# Mutating a nanobody against an archaeal DUF309 protein

The site on this archaeal DUF309 domain-containing protein posed a problem of mixed chemistry. Its helices presented a strip of glutamates and aspartate, a cluster of arginines, and a stretch of histidines and nonpolar side chains. A binder had to accommodate both charges while fitting the less polar surface.

Target sequence: MAPLGMSDDELWRAALRHHNACDYHEAHELFEDLWLELGNRADKDIVQALAQADALAVHLETGNLRAAQRLMRQLPQLAAALPDAWRGAELRPLREWVGTVGATIPPQGDVPPAERRPPPSIGERSG

Starting nanobody sequence: QVQLVESGGGLVQAGDSLRLACAASGIISQIKYLGWFRQAPGKEREYIARIRLKRGIAYYADSVKGRYTISRDNAKNTAYLQMNSLKPEDTANYYCAAAPFLPFDGDDDDYDYWGQGTQVTVSS

The predicted pose of the binder on its target:
């Protein structure tokens, strides 16, 4: 049953809208809601990658390097497995962003990552 | 900051039931999940269960599925762990933990706040 009376598709669209508005905290919460509603492991892995990418964006903005480092235990593998498109959205730019920014996050220590740009928008895929 | 206080531990016999509580206080808006872990002597800390506070959706480790139930009372900012059909191998120190984001695989590193623990001892 969808939270707040929202269907899976409504949650997906709302999460994308917030992500594209750079509201990464709210987008993260909506992707978490969607993750909880999905029953398929492959779909859950895709949404987990999206939720964790937005969490990474929040941690980089707030300077919470330890939390960002925790995400790097799973996020690179999840992002690398992202399909090029899913539910009508193009995911390649996000996959590339995780790979690029993630590579600059040291596994431990307090050295800030060299790359700190925010994640790209998640655009609609034609067809 | 968030403070977590566990209660309800004790000595019981195999087959008994026991209910643990985890009361959260402080800046509650910073947490979305409460979870339970346990640590038996000489063993690594083990994830048991978690609940999403907003919706009350619960997740369980395979080791306790069917015997334990996690629930919450948002008016009291409290999560409960009902433990049924207790076995001697359930003997452990039980910890409540809180996370601001979904702890997707129950990793204790995803939890920012921890209680001091409550001891459960199950005699045969």
């Amino acid at each position: 049953m969808a939270p707040l009376g929202m269907s899976d598709d409504e949650l997906w669209r709302a999460a994308l809208r917030h992500h594209n508005a750079c509201d990464y905290h709210e987008a993260h919460e909506l992707f978490e809601d969607l993750w909880l509603e999905l029953g398929n492991r492959a779909d859950k892995d895709i949404v987990q990658a999206l939720a964790q990418a937005d969490a990474l964006a929040v941690h980089l903005e707030t300077g919470n390097l330890r939390a960002a480092q925790r995400l790097m235990r799973q996020l690179p593998q999840l992002a690398a497995a992202l399909p090029d498109a899913w539910r009508g959205a193009e995911l390649r730019p996000l996959r590339e962003w995780v790979g690029t920014v993630g590579a600059t996050i040291p596994p431990q220590g307090d050295v800030p990552p060299a790359e700190r740009r925010p994640p790209p928008s998640i655009g609609e895929r034609s067809g | 900051q968030v403070q977590l206080v566990e209660s309800g531990g004790g000595l019981v016999q195999a087959g008994d039931s026991l209910r643990l509580a985890c009361a959260a206080s402080g800046i509650i808006s910073q947490i979305k999940y409460l979870g339970w872990f346990r640590q038996a002597p000489g063993k690594e800390r083990e994830y048991i269960a978690r609940i999403r506070l907003k919706r009350g959706i619960a997740y369980y480790a395979d080791s306790v599925k069917g015997r334990y139930t996690i629930s919450r009372d948002n008016a009291k900012n409290t999560a409960y762990l009902q433990m049924n059909s207790l076995k001697p191998e359930d003997t452990a120190n039980y910890y409540c933990a809180a996370a601001p984001f979904l702890p997707f695989d129950g990793d204790d590193d995803d939890y920012d706040y921890w209680g001091q623990g409550t001891q459960v001892t199950v005699s045969s």

All structures and binding outcomes described here were computed, and none was measured. Residues were numbered sequentially along each chain, not by an antibody scheme.

In the starting model, the nanobody's CDR1 and CDR2 loops met the acidic strip, while CDR3 reached across the histidines to the arginines. Each step mutated the best design so far, called the template.

## Step 1: R50N, F101Y, L102Y and F104L

With R50N, F101Y, L102Y and F104L, predicted binding weakened. Binder Arg50, in CDR2, had only grazed target Trp35, but the CDR3 residues had been well engaged: Phe101 against the target's histidines and Ala55, Leu102 against Glu32 and Trp35, and Phe104 against Trp35, Gln48, Ala51 and Gln52. The variant could not be placed reliably, and no single mutation could be blamed. All were discarded.

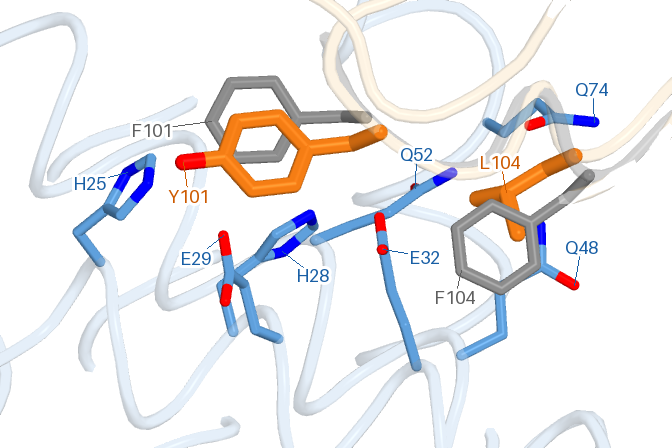
F101Y and F104L laid onto the earlier pose near target His25, His28, Gln48 and Gln52, with old side chains in gray, new ones in orange and target residues in blue. Each close-up shows one of several predicted models, with close polar atoms joined by dashes; the text goes by what most predictions agree on, which may be fewer bonds.

## Step 2: K32S

Judged against the template, K32S made little difference to predicted binding. In CDR1, the lysine's salt bridge to target Glu29 gave way to a serine hydrogen bond with target His25. Binder Lys54 and Arg55 formed salt bridges to target Glu26 and Glu29, respectively, which may have offset the loss. The template stayed as it was.

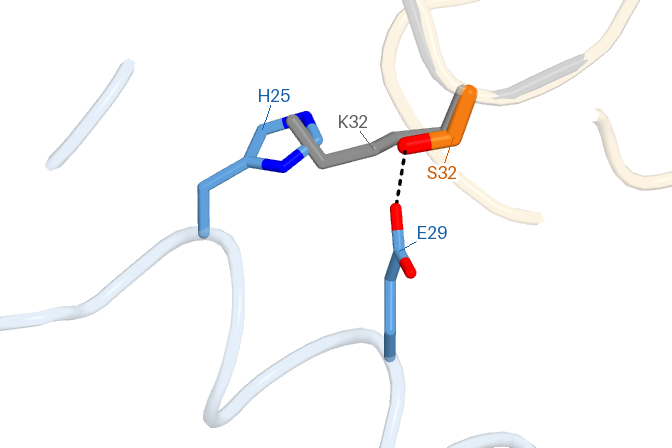
K32S beside target His25 and Glu29, with the old binder laid onto the new pose.

## Step 3: F104L

F104L on its own appeared to hurt modelled binding and was rejected. The CDR3 phenylalanine had rested against target Trp35, Gln48, Ala51 and Gln52, whereas the leucine variant had no dependable pose. Since leucine is also hydrophobic, the size or flat face of the ring probably mattered.

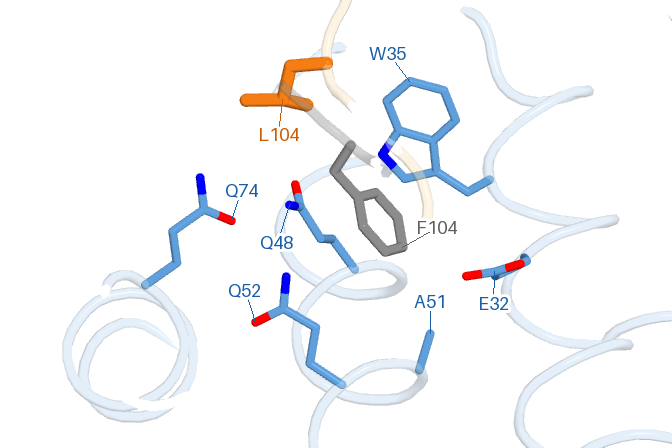
F104L near target Trp35, Gln48, Ala51 and Gln52.

## Step 4: Y59M and F101K

The binder carrying Y59M and F101K was predicted to underperform the template. Binder Tyr59, in CDR2, had touched target Leu36, and Phe101 had lain against target His25, His28, Ala55 and His59. The variant's placement was uncertain. Burying a lysine charge there would plausibly be costly, although the methionine may also have contributed. Neither mutation was kept.

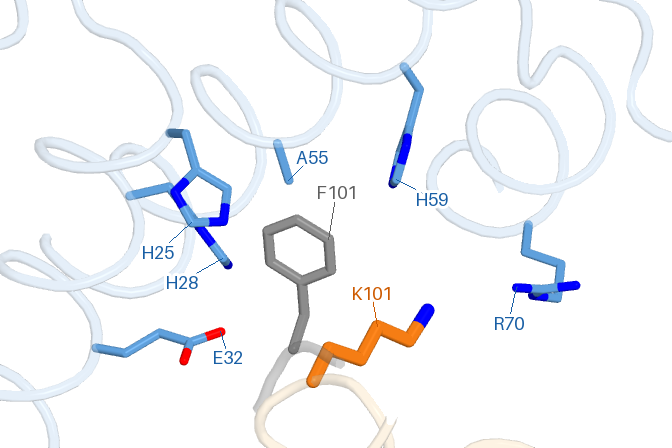
F101K near target His25, His28, Ala55 and His59.

## Step 5: Q30R, K32S, Y59F and L102W

With Q30R, K32S, Y59F and L102W, predicted binding improved, and this variant became the template. In CDR1, Arg30 made a backbone hydrogen bond to target His25, where glutamine had made no lasting contact, and Ser32 replaced the salt bridge to target Glu29 with a hydrogen bond. Binder Phe59 lost the tyrosine's contact with target Leu36.

Binder Trp102 lay against target Glu32 and Trp35, as leucine had, but without its backbone hydrogen bond. The broader indole may have covered this surface better, yet the gain could be credited only to the set.

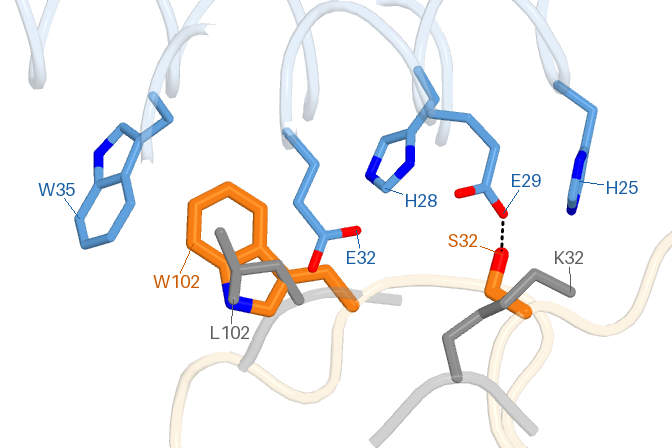
L102W and K32S near target His25, His28, Glu29, Glu32 and Trp35.

## Step 6: R55I

Relative to the new template, R55I diminished predicted binding and was dropped. The CDR2 arginine had contacted target Pro3 and Leu4 and formed a salt bridge with Asp33. Isoleucine retained only the Pro3 contact, suggesting that this position benefited from a long side chain ending in a positive charge.

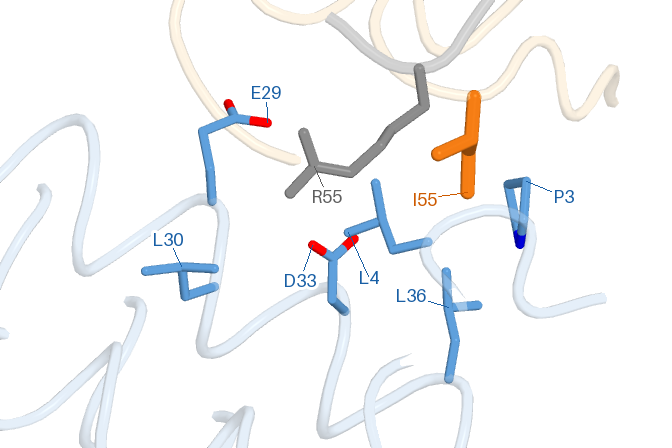
R55I near target Pro3, Leu4 and Asp33.

## Step 7: R55E and D112P

Together, R55E and D112P seemed to hurt modelled binding severely, and both were discarded. Binder Arg55 had paired with target Asp33, while Asp112, in CDR3, had paired with target Arg70 and hydrogen-bonded to Asn64. No credible pose emerged. Glutamate would bring like charge to the acidic strip, and proline would remove a carboxylate and constrain the backbone, so either could have been responsible.

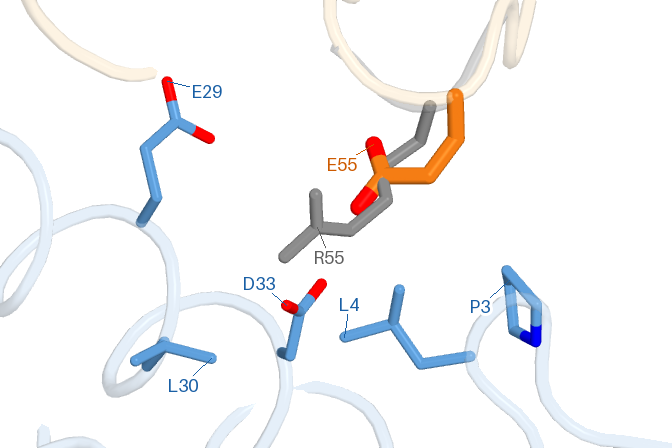
R55E laid onto the earlier pose near target Leu4, Glu29 and Asp33.

## Step 8: F101L

The F101L binder was predicted to outperform the template by a wide margin and replaced it. Leucine touched the same target residues as phenylalanine: His25, His28, Ala55, Val58 and His59. Nearby, binder Trp102 and Phe104 gained contact with target Ala51, and Pro100 traded its backbone hydrogen bond to target His25 for packing against His59. The smaller side chain may have let CDR3 settle more closely onto the helices.

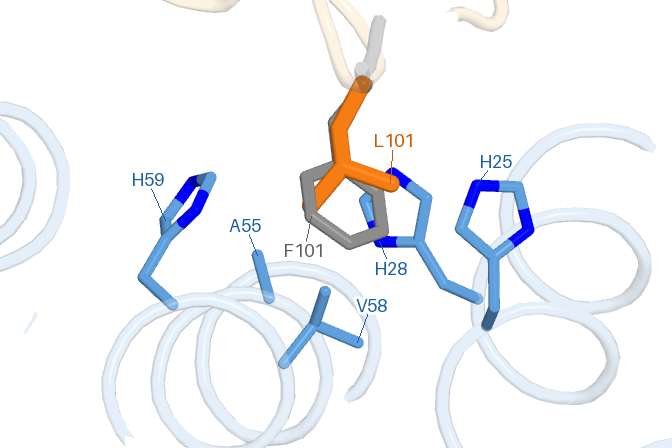
F101L among target His25, His28, Ala55, Val58 and His59.

## Step 9: F104I

With F104I, predicted binding weakened sharply, and the mutation was rejected. Binder Phe104 had spanned target His28, Gln48, Ala51, Gln52 and Leu71, but isoleucine merely brushed Leu71. Neighbouring Asp105 also lost its hydrogen bond to target Gln74. As with leucine, an aliphatic side chain apparently could not fill the space occupied by the ring.

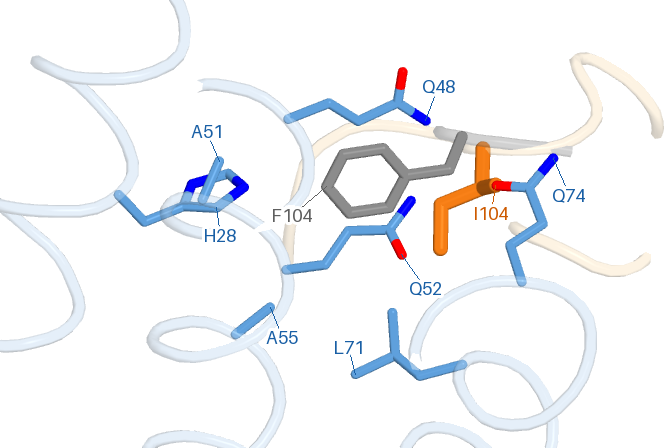
F104I near target His28, Gln48, Ala51, Gln52 and Leu71.

## Step 10: I57D and D105F

Judged against the template, I57D and D105F conferred improved predicted binding, and both were carried forward. In CDR3, Asp105 had made a salt bridge to target Arg73 and a hydrogen bond to Gln74. Phenylalanine instead lay against Arg70, Arg73 and Gln74, whose long side chains offer surfaces that can suit an aromatic ring.

In CDR2, Asp57 gave up isoleucine's contact with target Pro3 and sat near the like charge of target Asp33. Phe105 was therefore the likelier source of the gain, although neither mutation was tested alone.

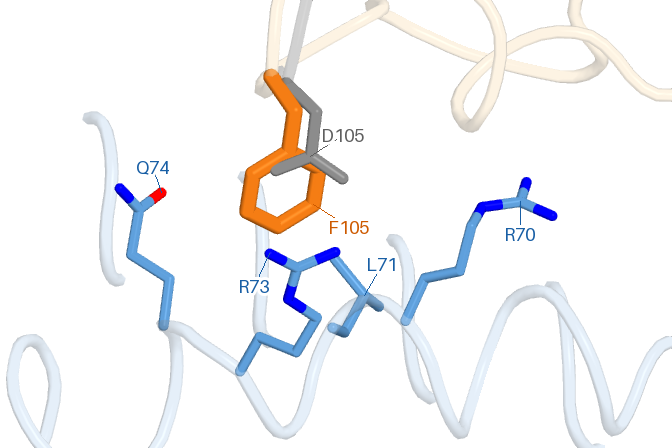
D105F beside target Arg70, Leu71, Arg73 and Gln74.

## Step 11: R52Y and D110L

R52Y with D110L appeared to damage modelled binding badly, and the pair was dropped. Binder Arg52, in CDR2, had formed salt bridges with target Glu29, Glu32 and Asp33. Tyrosine contacted Glu32 and Leu36 and hydrogen-bonded to Asp33, but could not balance their neighbourhood's negative charge. In CDR3, Leu110 rested on target Arg70, which aspartate had hardly reached. Loss of the arginine was the more plausible cause, despite new salt bridges from binder Lys54 and Arg55.

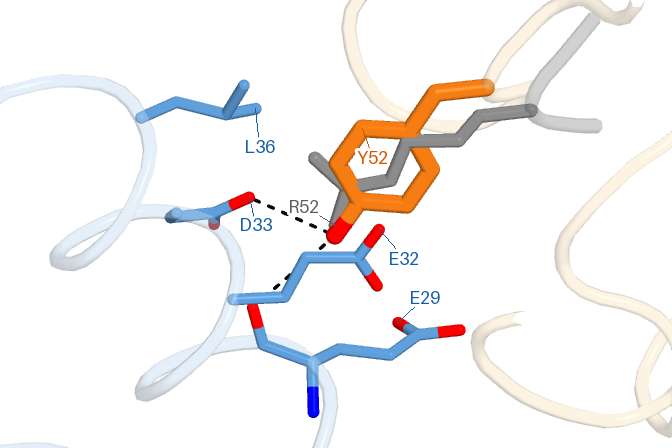
R52Y near target Glu29, Glu32, Asp33 and Leu36.

## Step 12: S32W

The S32W binder was predicted to fall far short of the template and was rejected. Serine had hydrogen-bonded to target His25 and Glu29. Tryptophan instead lay against His25, His28, Ala55, Val58 and His59, the patch that binder Leu101 had occupied in the template. The pose shifted, and binder Arg52 lost its salt bridge to target Glu29. The indole probably competed with CDR3 for space.

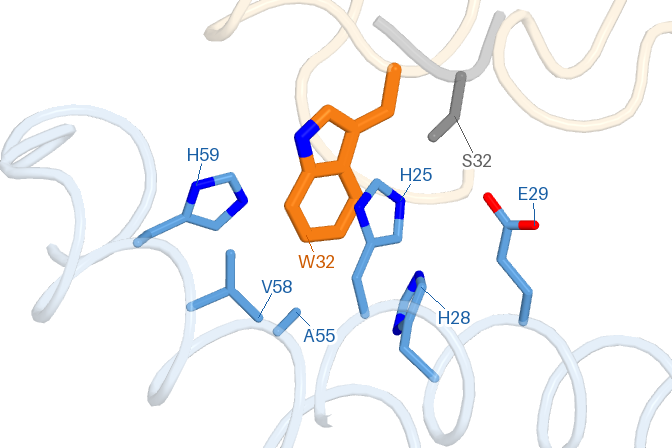
S32W near target His25, His28, Glu29, Ala55, Val58 and His59.

## Step 13: W102K, F104L, Y111T and D112K

With W102K, F104L, Y111T and D112K, predicted binding fell steeply, and no trustworthy pose remained. These CDR3 mutations removed the indole that had covered target His28, Glu32, Trp35 and Ala51, took away the Phe104 ring, and reversed the charge facing target Arg70. Binder Tyr111 had made no persistent contact. Only F104L had been tried alone, so the loss could not be apportioned. None was retained.

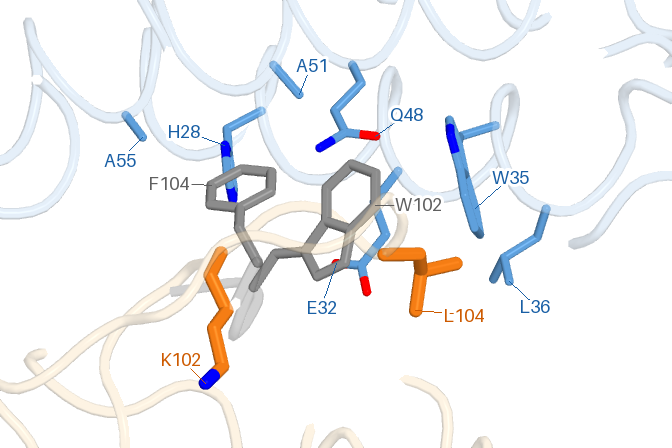
F104L and W102K laid onto the earlier pose near target His28, Glu32, Trp35, Gln48 and Ala51.

## Step 14: F59Y, L101F, F104V and F105I

Compared with the template, F59Y, L101F, F104V and F105I greatly diminished predicted binding and were discarded. Binder Val104 and Ile105 kept no stable hold on the surfaces their rings had covered, and Tyr59 only skimmed target Leu36, where phenylalanine had by then been packing. Binder Phe101 retained leucine's partners but undid the gainful mutation of step 8, while Trp102 lost contact with target His28. Several losses probably added up.

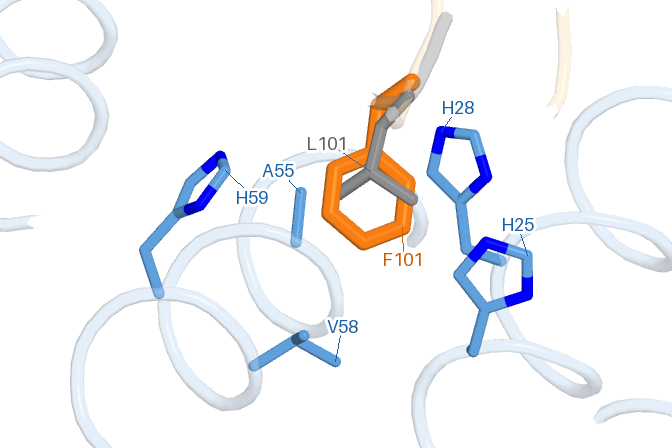
L101F among target His25, His28, Ala55, Val58 and His59.

## Step 15: F59Y, P100L, L101F and F105D

The combination of F59Y, P100L, L101F and F105D seemed to hurt modelled binding greatly and was not kept. Binder Tyr59 left target Leu36, and Leu100 exchanged proline's packing on target His59 for a backbone hydrogen bond to His25. Binder Asp105 scarcely reached target Gln74, giving up the ring's contacts with the arginines. Phe101 again matched leucine's contacts, and Trp102 again lost its backbone hydrogen bond to target His28, consistent with a poorer seating of CDR3.

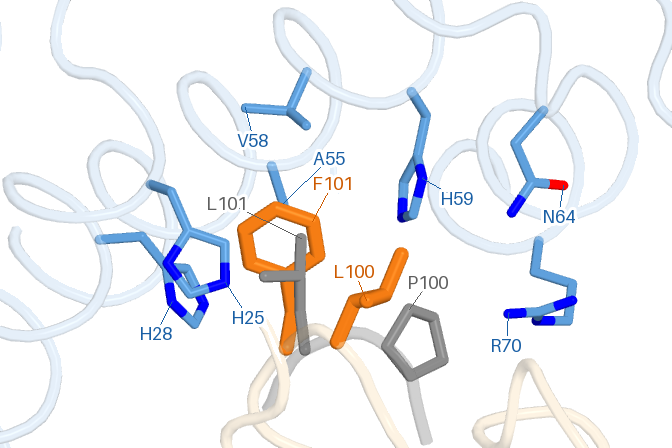
L101F and P100L near target His25, His28, Val58 and His59.

## Step 16: R52T, D57E, L101S and F104Y

The binder bearing R52T, D57E, L101S and F104Y was predicted to underperform the template by a large margin, and its pose was unresolved. Binder Thr52 lacked the charge that had engaged the acidic strip, and Glu57 preserved the negative charge that had sat near target Asp33. Binder Ser101 offered little nonpolar surface, while Tyr104 added a hydroxyl to a well-packed ring. Their separate effects were unknown, and all were dropped.

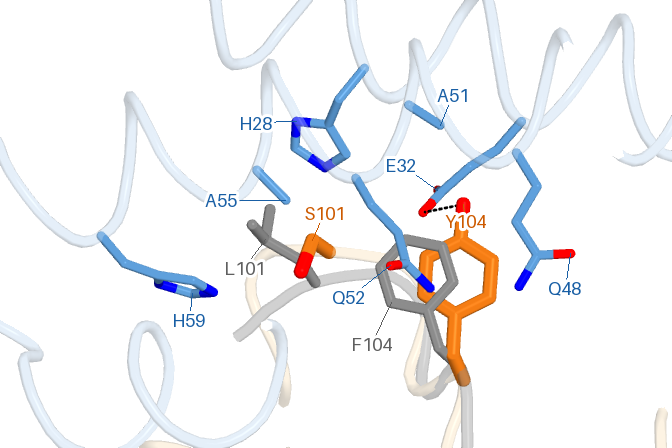
F104Y and L101S near target His28, Gln48, Ala51, Gln52, Ala55 and His59.

## Step 17: K54R and L101I

With K54R and L101I, predicted binding held roughly steady, so the template was unchanged. In CDR2, Arg54 kept lysine's salt bridge to target Glu26 and added one to Asp33, although binder Arg55 lost its own to Glu26. Binder Ile101 still met target His28, Ala55 and His59, but no longer His25 or Val58. Both conservative mutations may have been tolerated, or a gain may have cancelled a loss.

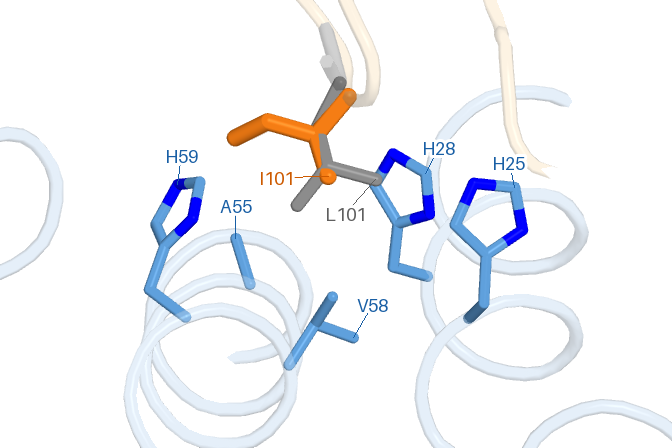
L101I near target His25, His28, Ala55, Val58 and His59.

## The final design and the target's preferences

The best design came from step 10 and carried Q30R, K32S, I57D, Y59F, F101L, L102W and D105F. It was predicted to bind far better than the starting nanobody, and its interface was modelled with confidence.

Final nanobody sequence: QVQLVESGGGLVQAGDSLRLACAASGIISRISYLGWFRQAPGKEREYIARIRLKRGDAFYADSVKGRYTISRDNAKNTAYLQMNSLKPEDTANYYCAAAPLWPFFGDDDDYDYWGQGTQVTVSS

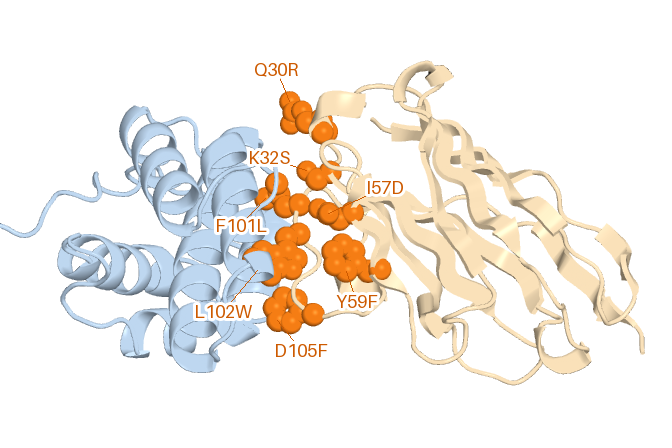
The final complex, with the target in pale blue, the binder in pale orange and side chains that differ from the start as orange spheres.

The predictions favored a hydrophobic CDR3 core with distinct shapes at each position. Leucine suited binder position 101, against the target's histidines, Ala55 and Val58, and phenylalanine suited position 104, against target Gln48, Ala51, Gln52 and Leu71. Single mutations supported both choices. Tryptophan at binder position 102, beside target Trp35, and phenylalanine at 105, against the target's arginines, were supported only in combinations.

Around that core, the models favored positive side chains at binder positions 52, 54 and 55 facing the acidic strip, with Arg55 the only one tested alone. Binder Asp109 and Asp112 remained paired with target Arg73 and Arg70, respectively, and a small serine sufficed at binder position 32. The predictions argued against tryptophan at 32, aliphatic replacements at 104, a return to phenylalanine at 101 and, less conclusively, polar side chains at 101 or loss of the charges at 52 and 112.